Biochemist: The target is the PTS system mannose-specific EIIAB component from Eubacteriales: MIGVLITGHGSFATGMMSASKLIVGPRENYLGVDFLESDNVDTLSHKLRQAMESLGDQILVLVDLAGGSPFKTAVTLKNEFSNKKIEVVSGLNLPMLTSVLLGEKETMEEYVQDAMEMGAVGIKQFKKKPKPQPAAAEDGI

The starting antibody Fv, numbered sequentially along each chain, is: VH: QVQLVQSGAEVKKPGASVKVSCKASGYNFRFYPMHWVRQAPGQGLEWMGYIFAIFYGEKYNEKFKGKATMTSDTSASTAYMELSSLRSDDTAVYYCARLSKKRFLFAYWGQGTTVTVSS VL: DIVMTQSPSTLSASVGDRVTITCKASQSYSKKLAWYQQKPGKAPKLLISKASSLQSGVPSRFSGSGSGTEFTLTISSLQPDDFATYFCQQAKVSSATFGQGTKLEIK

The two are predicted to dock like this:
Amino acid sequence: MIGVLITGHGSFATGMMSASKLIVGPRENYLGVDFLESDNVDTLSHKLRQAMESLGDQILVLVDLAGGSPFKTAVTLKNEFSNKKIEVVSGLNLPMLTSVLLGEKETMEEYVQDAMEMGAVGIKQFKKKPKPQPAAAEDGI
Amino acid sequence: QVQLVQSGAEVKKPGASVKVSCKASGYNFRFYPMHWVRQAPGQGLEWMGYIFAIFYGEKYNEKFKGKATMTSDTSASTAYMELSSLRSDDTAVYYCARLSKKRFLFAYWGQGTTVTVSS
Amino acid sequence: DIVMTQSPSTLSASVGDRVTITCKASQSYSKKLAWYQQKPGKAPKLLISKASSLQSGVPSRFSGSGSGTEFTLTISSLQPDDFATYFCQQAKVSSATFGQGTKLEIK
């Protein structure tokens, strides 16, 4: 089973875990690491390393923002763990998260593809649909 | 055991609409996208799109945008596909199908719904 | 943009023959290809995943091979029950693309 690790600013990771538990229930091999106001890059790196060590050999890291400290730190740690397959995907939303947590894909590449697709597909603007109008009768109702 | 049971055959006139249903059982309906596949008489299979009920996510093959509308009713474990402004070339068998858990391949199929559009 | 081209479109063969159906992809898929069997009036049935992995209950006379852009489905000794249309499908993404099909007719 693939390990899933959420990280992000503030209570992003624990907040997303709380939401996912409500939607799809508990999941094994699944952790969140917050980047809190009390953290710096060193304390974040320590927390992420400990999480990665406990999540097995294949880990999908789901992050709030590309280019932020959680993202950059996760990428640095990906390079540190030569014995693990770690991939990092940013822009986490609940559709992405729920699809990854429900999935049983065979490869990390399939999980990443699924994550990116479902994250995008889940972004919707409400639009009122036009009601169909009855067609005019042509041959004498 | 996963089952997909579709509504019965439909005969429609050009300009009408039709709504095909697909009732799922044997799994948690909202946790898997429901796909739709078309097969015109004597033709191959064409992927039309899917709906993912848990967050109302939809994806359409570009060919069917504006023609097909996919919806679901999670409380009934049922997916729907509606075709609007029917034409004779919409005559086909329409299948619902679900991917396997592990791969992007269709392990489960409905029995198909024949839609015939004739004057 | 993904195109799956099957050959031949129709194949006539006798019981006991070895038959081969080819599927060519416009882009490389490594081994992310599936094969389906469809009998008249029935939904397709999955036969092979990952280009070569037989599904449970599929007779061992069926085999698949290939990677990249060219894949084959082989029936080593054709049986009367094998009369059907066969489709390949790219299994890289959820938005599936199917080959146009090969109708296998038994003489």
């Amino acid at each position: 089973m693939i390990g899933v690790l959420i990280t992000g600013h503030g209570s992003f990771a624990t907040g997303m875990m709380s939401a996912s538990k409500l939607i799809v229930g508990p999941r094994e091999n699944y952790l969140g690491v917050d980047f809190l106001e009390s953290d710096n890059v060193d304390t974040l790196s320590h927390k992420l390393r400990q999480a990665m060590e406990s999540l097995g050999d294949q880990i999908l890291v789901l992050v709030d923002l590309a280019g932020g400290s959680p993202f950059k730190t996760a990428v640095t740690l990906k390079n540190e763990f030569s014995n693990k397959k770690i991939e990092v995907v940013s822009g986490l939303n609940l559709p992405m998260l729920t699809s990854v947590l429900l999935g049983e894909k065979e490869t990390m590449e399939e999980y990443v593809q699924d994550a990116m697709e479902m994250g995008a597909v889940g972004i919707k603007q409400f639009k009122k649909k036009p009601k169909p109008q009855p067609a005019a009768a042509e041959d004498g109702i | 055991q996963v089952q997909l049971v579709q509504s019965g055959a439909e005969v429609k006139k050009p300009g009408a609409s039709v709504k095909v249903s697909c009732k799922a059982s044997g799994y948690n309906f909202r946790f898997y996208p429901m796909h739709w596949v078309r097969q015109a008489p004597g033709q191959g299979l064409e992927w039309m799109g899917y709906i993912f009920a848990i967050f109302y996510g939809e994806k359409y093959n570009e060919k069917f945008k504006g023609k097909a509308t996919m919806t679901s009713d999670t409380s009934a474990s049922t997916a729907y596909m509606e075709l609007s402004s029917l034409r004779s070339d919409d005559t086909a068998v329409y299948y619902c199908a679900r991917l396997s858990k592990k791969r992007f391949l269709f392990a489960y199929w409905g029995q198909g719904t024949t839609v015939t559009v004739s004057s | 943009d993904i195109v799956m081209t099957q050959s031949p479109s129709t194949l006539s063969a006798s019981v006991g023959d070895r038959v081969t159906i080819t599927c060519k992809a416009s882009q490389s898929y490594s081994k992310k290809l599936a094969w389906y069997q469809q009998k008249p009036g029935k939904a397709p049935k999955l036969l092979i995943s990952k280009a070569s992995s037989l599904q449970s209950g599929v007779p061992s006379r069926f085999s698949g091979s290939g990677s990249g852009t060219e894949f084959t489905l082989t029936i080593s000794s054709l049986q009367p029950d094998d009369f059907a249309t066969y489709f390949c499908q790219q299994a890289k993404v959820s938005s599936a693309t199917f080959g146009q099909g090969t109708k296998l007719e038994i003489k």

Structural biologist: All the structures and binding effects we discuss are predicted by computation, not measured.

Biochemist: What happens with heavy Arg30 to Met plus heavy Phe55 to Asn?

Structural biologist: That variant ranks far lower. Originally, Arg30 hydrogen-bonds to the backbone of target Ile23, and Phe55 rests against target Pro95, Met118 and Gly122. The variant cannot be placed reliably, so losing those interactions is only a plausible explanation.

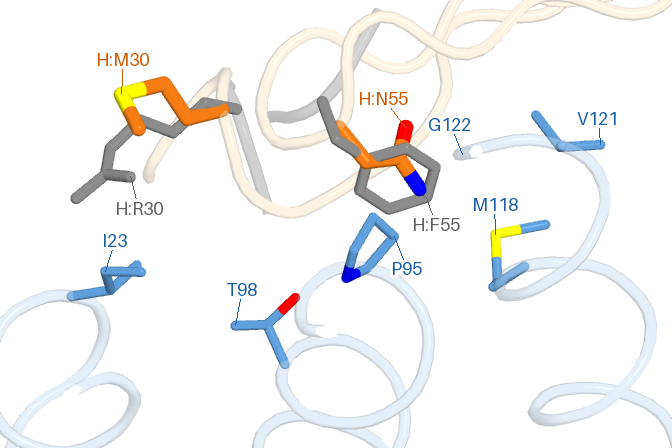
Heavy Arg30 to Met and Phe55 to Asn near target Ile23, Pro95 and Met118, with old side chains gray, new ones orange and target residues blue. These views use one predicted model apiece and draw its polar contacts as dashes; the text goes by what most predictions agree on, which may be fewer bonds.

Biochemist: And heavy Ser100 to Pro with light Lys50 to Asp?

Structural biologist: Predicted binding is greatly reduced, and the pose is uncertain. Ser100 has no consistent target contact, while Lys50 forms a salt bridge with target Glu106. Aspartate might repel that glutamate, or proline might distort CDR-H3.

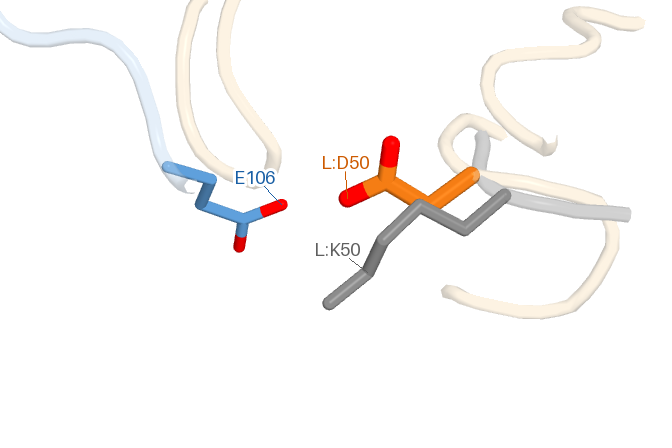
Light Lys50 to Asp near target Glu106, with the variant superimposed on the earlier pose.

Biochemist: What about heavy Phe31 to Met and heavy Tyr50 to Ile?

Structural biologist: The pair is computed to be strongly unfavorable. Phe31 lies against target Val24 and Leu102; Tyr50 touches target Met118 and hydrogen-bonds to target Glu117. No dependable pose emerges, but removing the rings and the hydroxyl could cost both packing and hydrogen bonding.

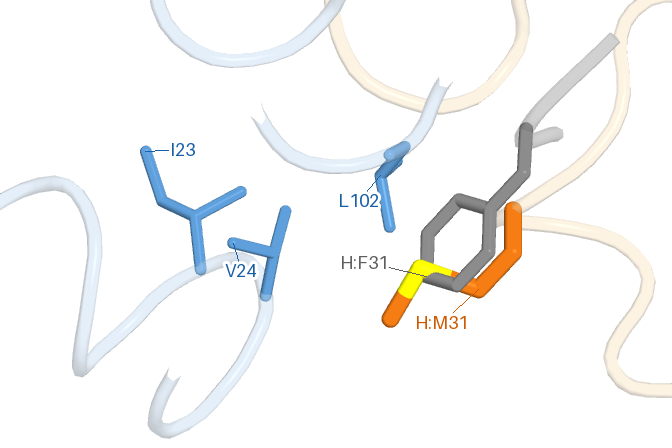
Heavy Phe31 to Met beside target Ile23, Val24 and Leu102.

Biochemist: Heavy Arg30 to Ile, alone?

Structural biologist: It is predicted to bind far worse. Its placement is unresolved, but an isoleucine side chain cannot donate arginine's hydrogen bond to the target Ile23 backbone, which suggests that bond matters.

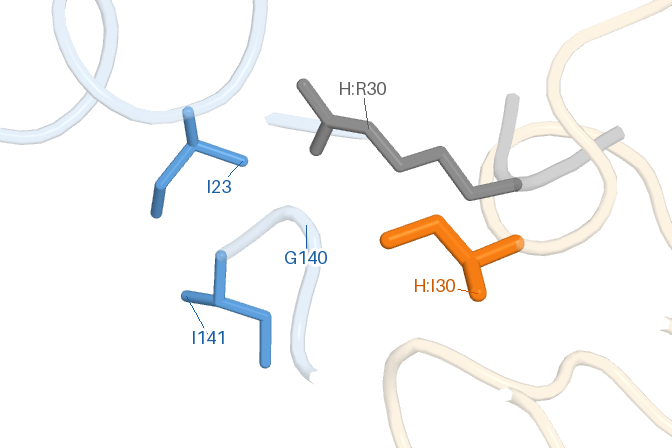
Heavy Arg30 to Ile with target Ile23, Gly140 and Ile141.

Biochemist: How does heavy Tyr56 to Leu fare?

Structural biologist: It ranks higher and replaces the start as the working design. Either residue hydrogen-bonds to target Lys124 through its own backbone, so the contacts don't explain the gain.

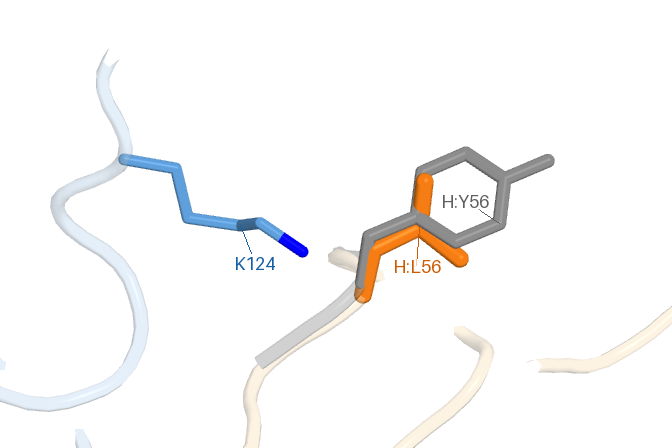
Heavy Tyr56 to Leu beside target Lys124.

Biochemist: And light Lys32 to Asn?

Structural biologist: Predicted binding is essentially unchanged, so lysine stays. It forms a salt bridge from CDR-L1 to target Glu110, whereas asparagine makes no lasting contact. That bridge appears dispensable.

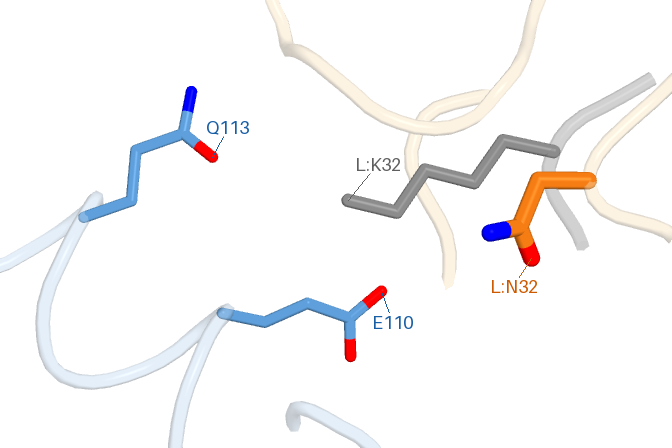
Light Lys32 to Asn near target Glu110 and Gln113.

Biochemist: What of heavy Lys59 to Ala together with heavy Lys102 to Tyr?

Structural biologist: This variant is far inferior by the score. Lys59 pairs with target Glu117, and Lys102 leans on target Glu104. Alanine cannot keep the salt bridge and tyrosine may fit poorly, but the new geometry is unreliable and neither mutation can be singled out.

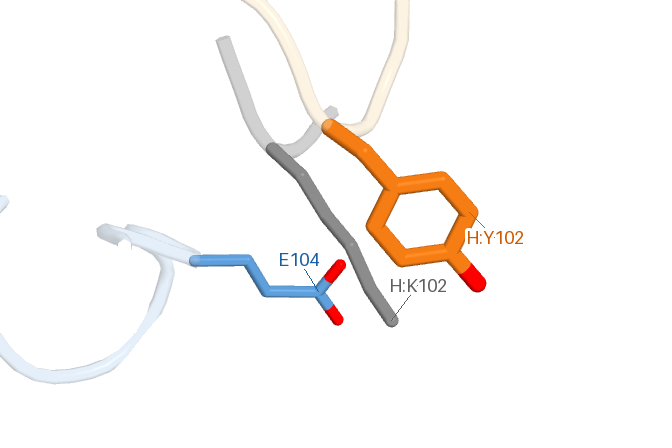
Heavy Lys102 to Tyr beside target Glu104.

Biochemist: Heavy Arg103 to Tyr?

Structural biologist: It ranks about level and isn't kept. In CDR-H3, arginine's salt bridge to target Glu106 gives way to tyrosine packing against the same residue, perhaps an even trade.

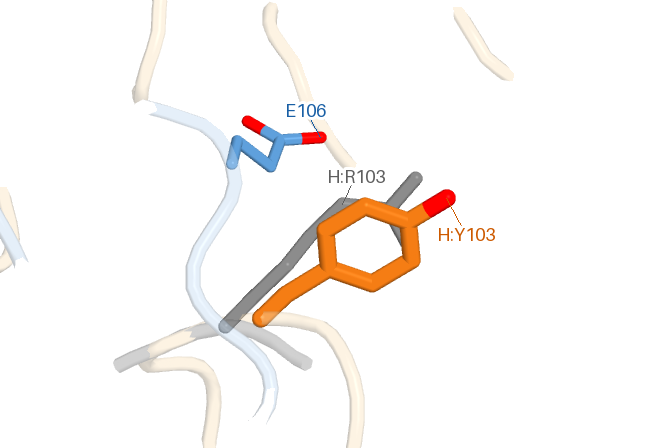
Heavy Arg103 to Tyr beside target Glu106.

Biochemist: And next door, heavy Phe104 to Arg?

Structural biologist: Predicted binding is improved, and Arg104 joins the working design. Phenylalanine sits against target Lys105 and Glu110; arginine still touches that lysine and forms salt bridges with target Glu110 and Asp114. Matching this acidic patch seems to outweigh the lysine's nearby positive charge and the loss of a bridge between heavy Lys101 and target Glu104.

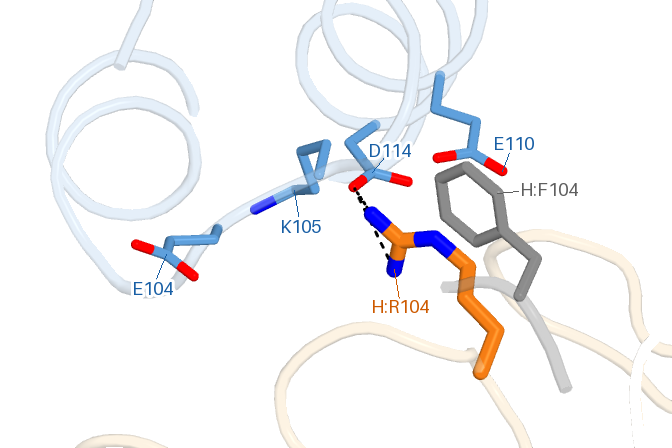
Heavy Phe104 to Arg among target Glu104, Lys105, Glu110 and Asp114.

Biochemist: What about heavy Phe52 to Ile with heavy Phe55 to Leu?

Structural biologist: Together they rank much lower. Both CDR-H2 rings contact target Met118, and Phe55 also covers target Pro95, Val121 and Gly122. With no trustworthy pose for the variant, I can only infer that this surface needs aromatic size or shape as well as hydrophobicity.

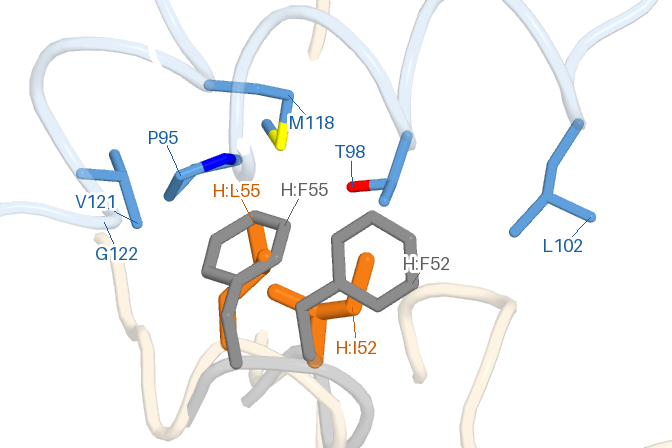
Heavy Phe52 to Ile and Phe55 to Leu near target Pro95, Met118, Val121 and Gly122.

Biochemist: Light Val93 to Tyr plus light Ser94 to Lys?

Structural biologist: They are computed to be roughly neutral, and neither is carried forward. Val93 touches target Gln113 and Asp114; tyrosine keeps only the former. Ser94 hydrogen-bonds to target Glu117, whereas lysine pairs with target Asp114 and touches target Met118. Heavy Arg104 also gains a hydrogen bond to target Gln113. The exchanges apparently balance.

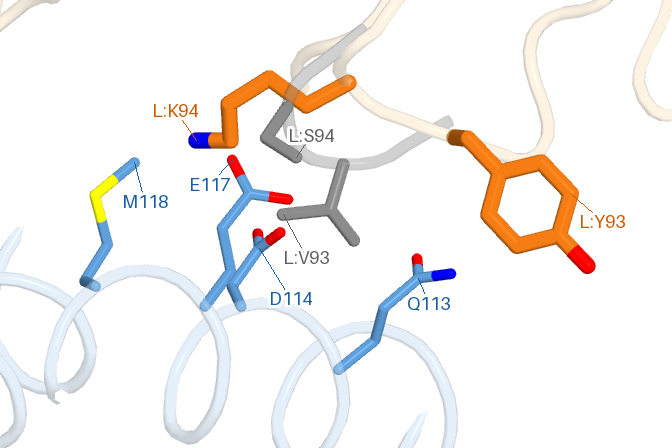
Light Val93 to Tyr and Ser94 to Lys near target Gln113, Asp114, Glu117 and Met118, with the old binder superimposed on the new pose.

Biochemist: How about heavy Phe52 to Met by itself?

Structural biologist: Predicted binding is sharply reduced. Methionine only grazes target Met118, where the ring sits in the working design, and heavy Phe55 loses contact with target Val121. Phe52 may therefore also help position the neighboring ring.

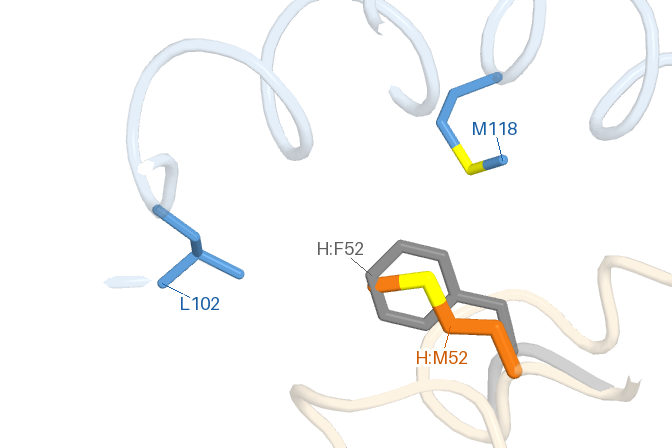
Heavy Phe52 to Met near target Leu102 and Met118.

Biochemist: And heavy Ile54 to Leu with light Tyr29 to Ile?

Structural biologist: The variant is predicted to bind better, so both enter the working design. Heavy position 54 contacts target Ile23 either way, and light position 29 has no stable contact before or after. Elsewhere, heavy Lys101 and Arg103 gain salt bridges to target Glu104 and Glu106, respectively, while heavy Phe55 leaves target Val121 and light Val93 leaves target Asp114. A subtle reseating may be responsible, though I can't credit either mutation alone.

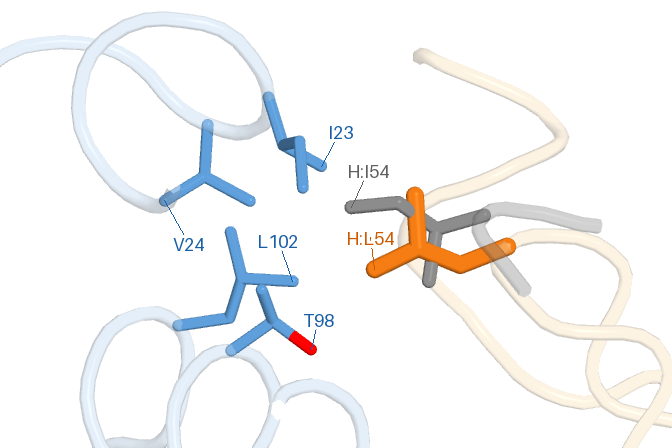
Heavy Ile54 to Leu near target Ile23, Val24, Thr98 and Leu102.

Biochemist: Heavy Tyr50 to Asn and heavy Gly57 to Gln?

Structural biologist: That combination ranks far lower, with no clear binding arrangement. Tyr50 hydrogen-bonds to target Glu117 and lies against target Met118, while Gly57 just brushes target Val121. Asparagine may be too short, or glutamine too bulky.

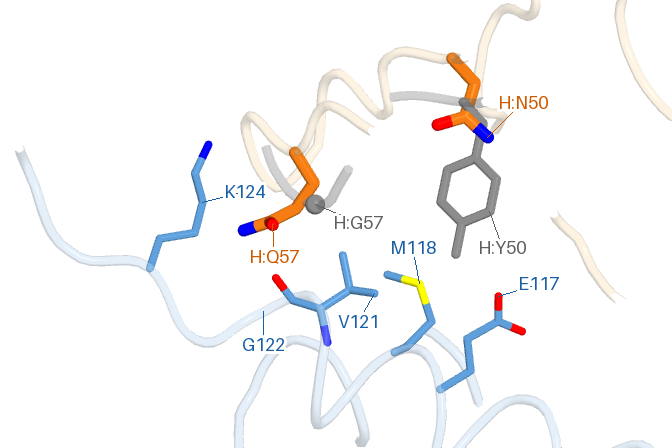
Heavy Tyr50 to Asn and Gly57 to Gln near target Glu117, Met118 and Val121.

Biochemist: What does light Lys50 to Tyr do?

Structural biologist: It leaves predicted binding about the same, and lysine remains. The salt bridge from CDR-L2 to target Glu106 disappears without a steady replacement, so it too looks optional.

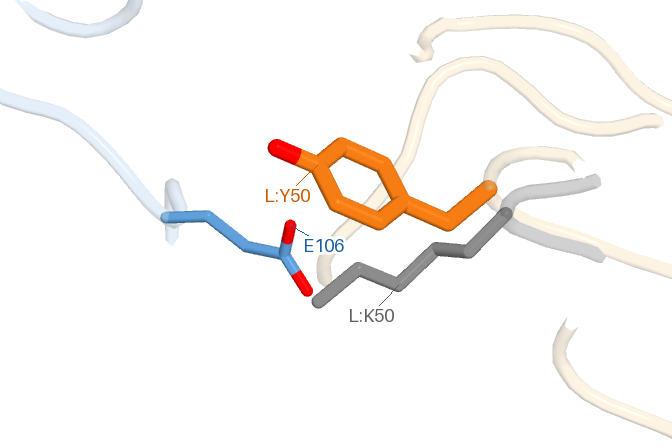
Light Lys50 to Tyr near target Glu106.

Biochemist: Heavy Lys102 to Thr?

Structural biologist: It roughly ties with the working design and isn't adopted. Both side chains rest against target Glu104, suggesting this contact needs no positive charge.

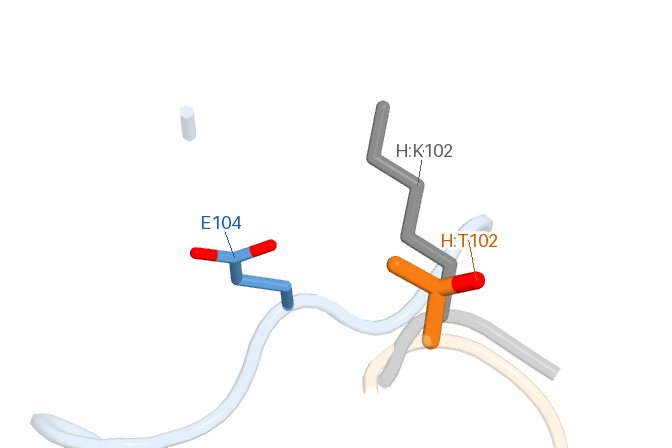
Heavy Lys102 to Thr beside target Glu104.

Biochemist: And heavy Gly57 to Val with light Lys50 to Arg?

Structural biologist: They are computed to be highly unfavorable. Arginine preserves the bridge to target Glu106, valine presses on target Val121 where glycine only skims it, and heavy Phe55 picks up target Thr98. However, heavy Tyr50 loses its hydrogen bond to target Glu117, and both those rings lose target Met118. Valine's bulk may displace CDR-H2, although its effect isn't isolated.

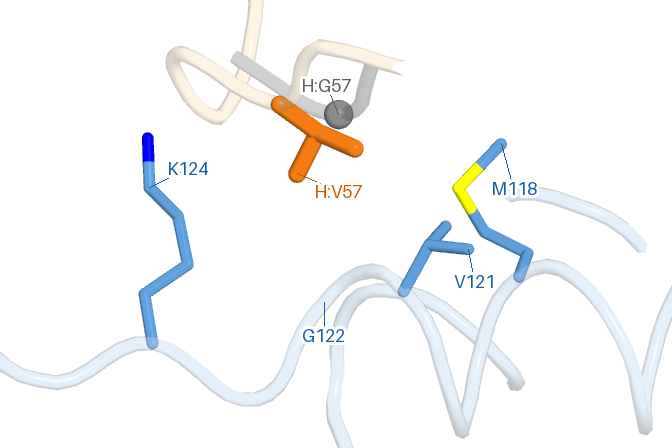
Heavy Gly57 to Val near target Met118, Val121, Gly122 and Lys124.

Biochemist: Which design ranks highest overall?

Structural biologist: The one carrying heavy Ile54 to Leu, Tyr56 to Leu and Phe104 to Arg, plus light Tyr29 to Ile. It has a confidently modelled interface and is predicted to bind far better than the start: VH: QVQLVQSGAEVKKPGASVKVSCKASGYNFRFYPMHWVRQAPGQGLEWMGYIFALFLGEKYNEKFKGKATMTSDTSASTAYMELSSLRSDDTAVYYCARLSKKRRLFAYWGQGTTVTVSS VL: DIVMTQSPSTLSASVGDRVTITCKASQSISKKLAWYQQKPGKAPKLLISKASSLQSGVPSRFSGSGSGTEFTLTISSLQPDDFATYFCQQAKVSSATFGQGTKLEIK

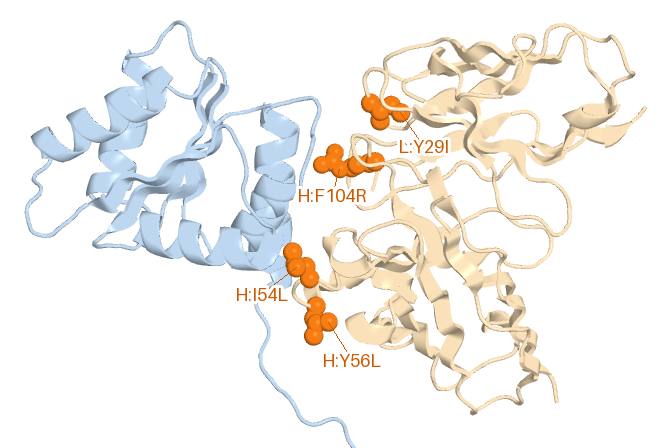
The final complex, with the target pale blue, the binder pale orange and side chains that differ from the start as orange spheres.

Biochemist: So what does this target want from a binder?

Structural biologist: The predictions favor an aromatic core with charged surroundings. Heavy Tyr50, Phe52 and Phe55 gather around target Met118, while heavy Phe31 and Leu54 cover target Ile23, Val24 and Leu102. Among these, only Phe52 is supported by a lone mutation. Heavy position 30 favors arginine, which reaches the target backbone, and heavy position 56 favors leucine over tyrosine.

Positive side chains suit the target's acidic surface: heavy Lys59, Lys101 and Arg103 all make salt bridges. Arginine is also favored over phenylalanine at heavy position 104, though in the final model it hydrogen-bonds to target Gln113 instead of bridging the acids. Light positions 32 and 50 and heavy positions 102 and 103 each tolerate an uncharged replacement.

The predictions argue against replacing heavy Arg30 with a hydrophobic residue or giving up the core rings. Less certainly, since these come from paired mutations, they disfavor bulk at heavy Gly57, alanine at heavy position 59, proline at heavy position 100 and an acid facing target Glu106.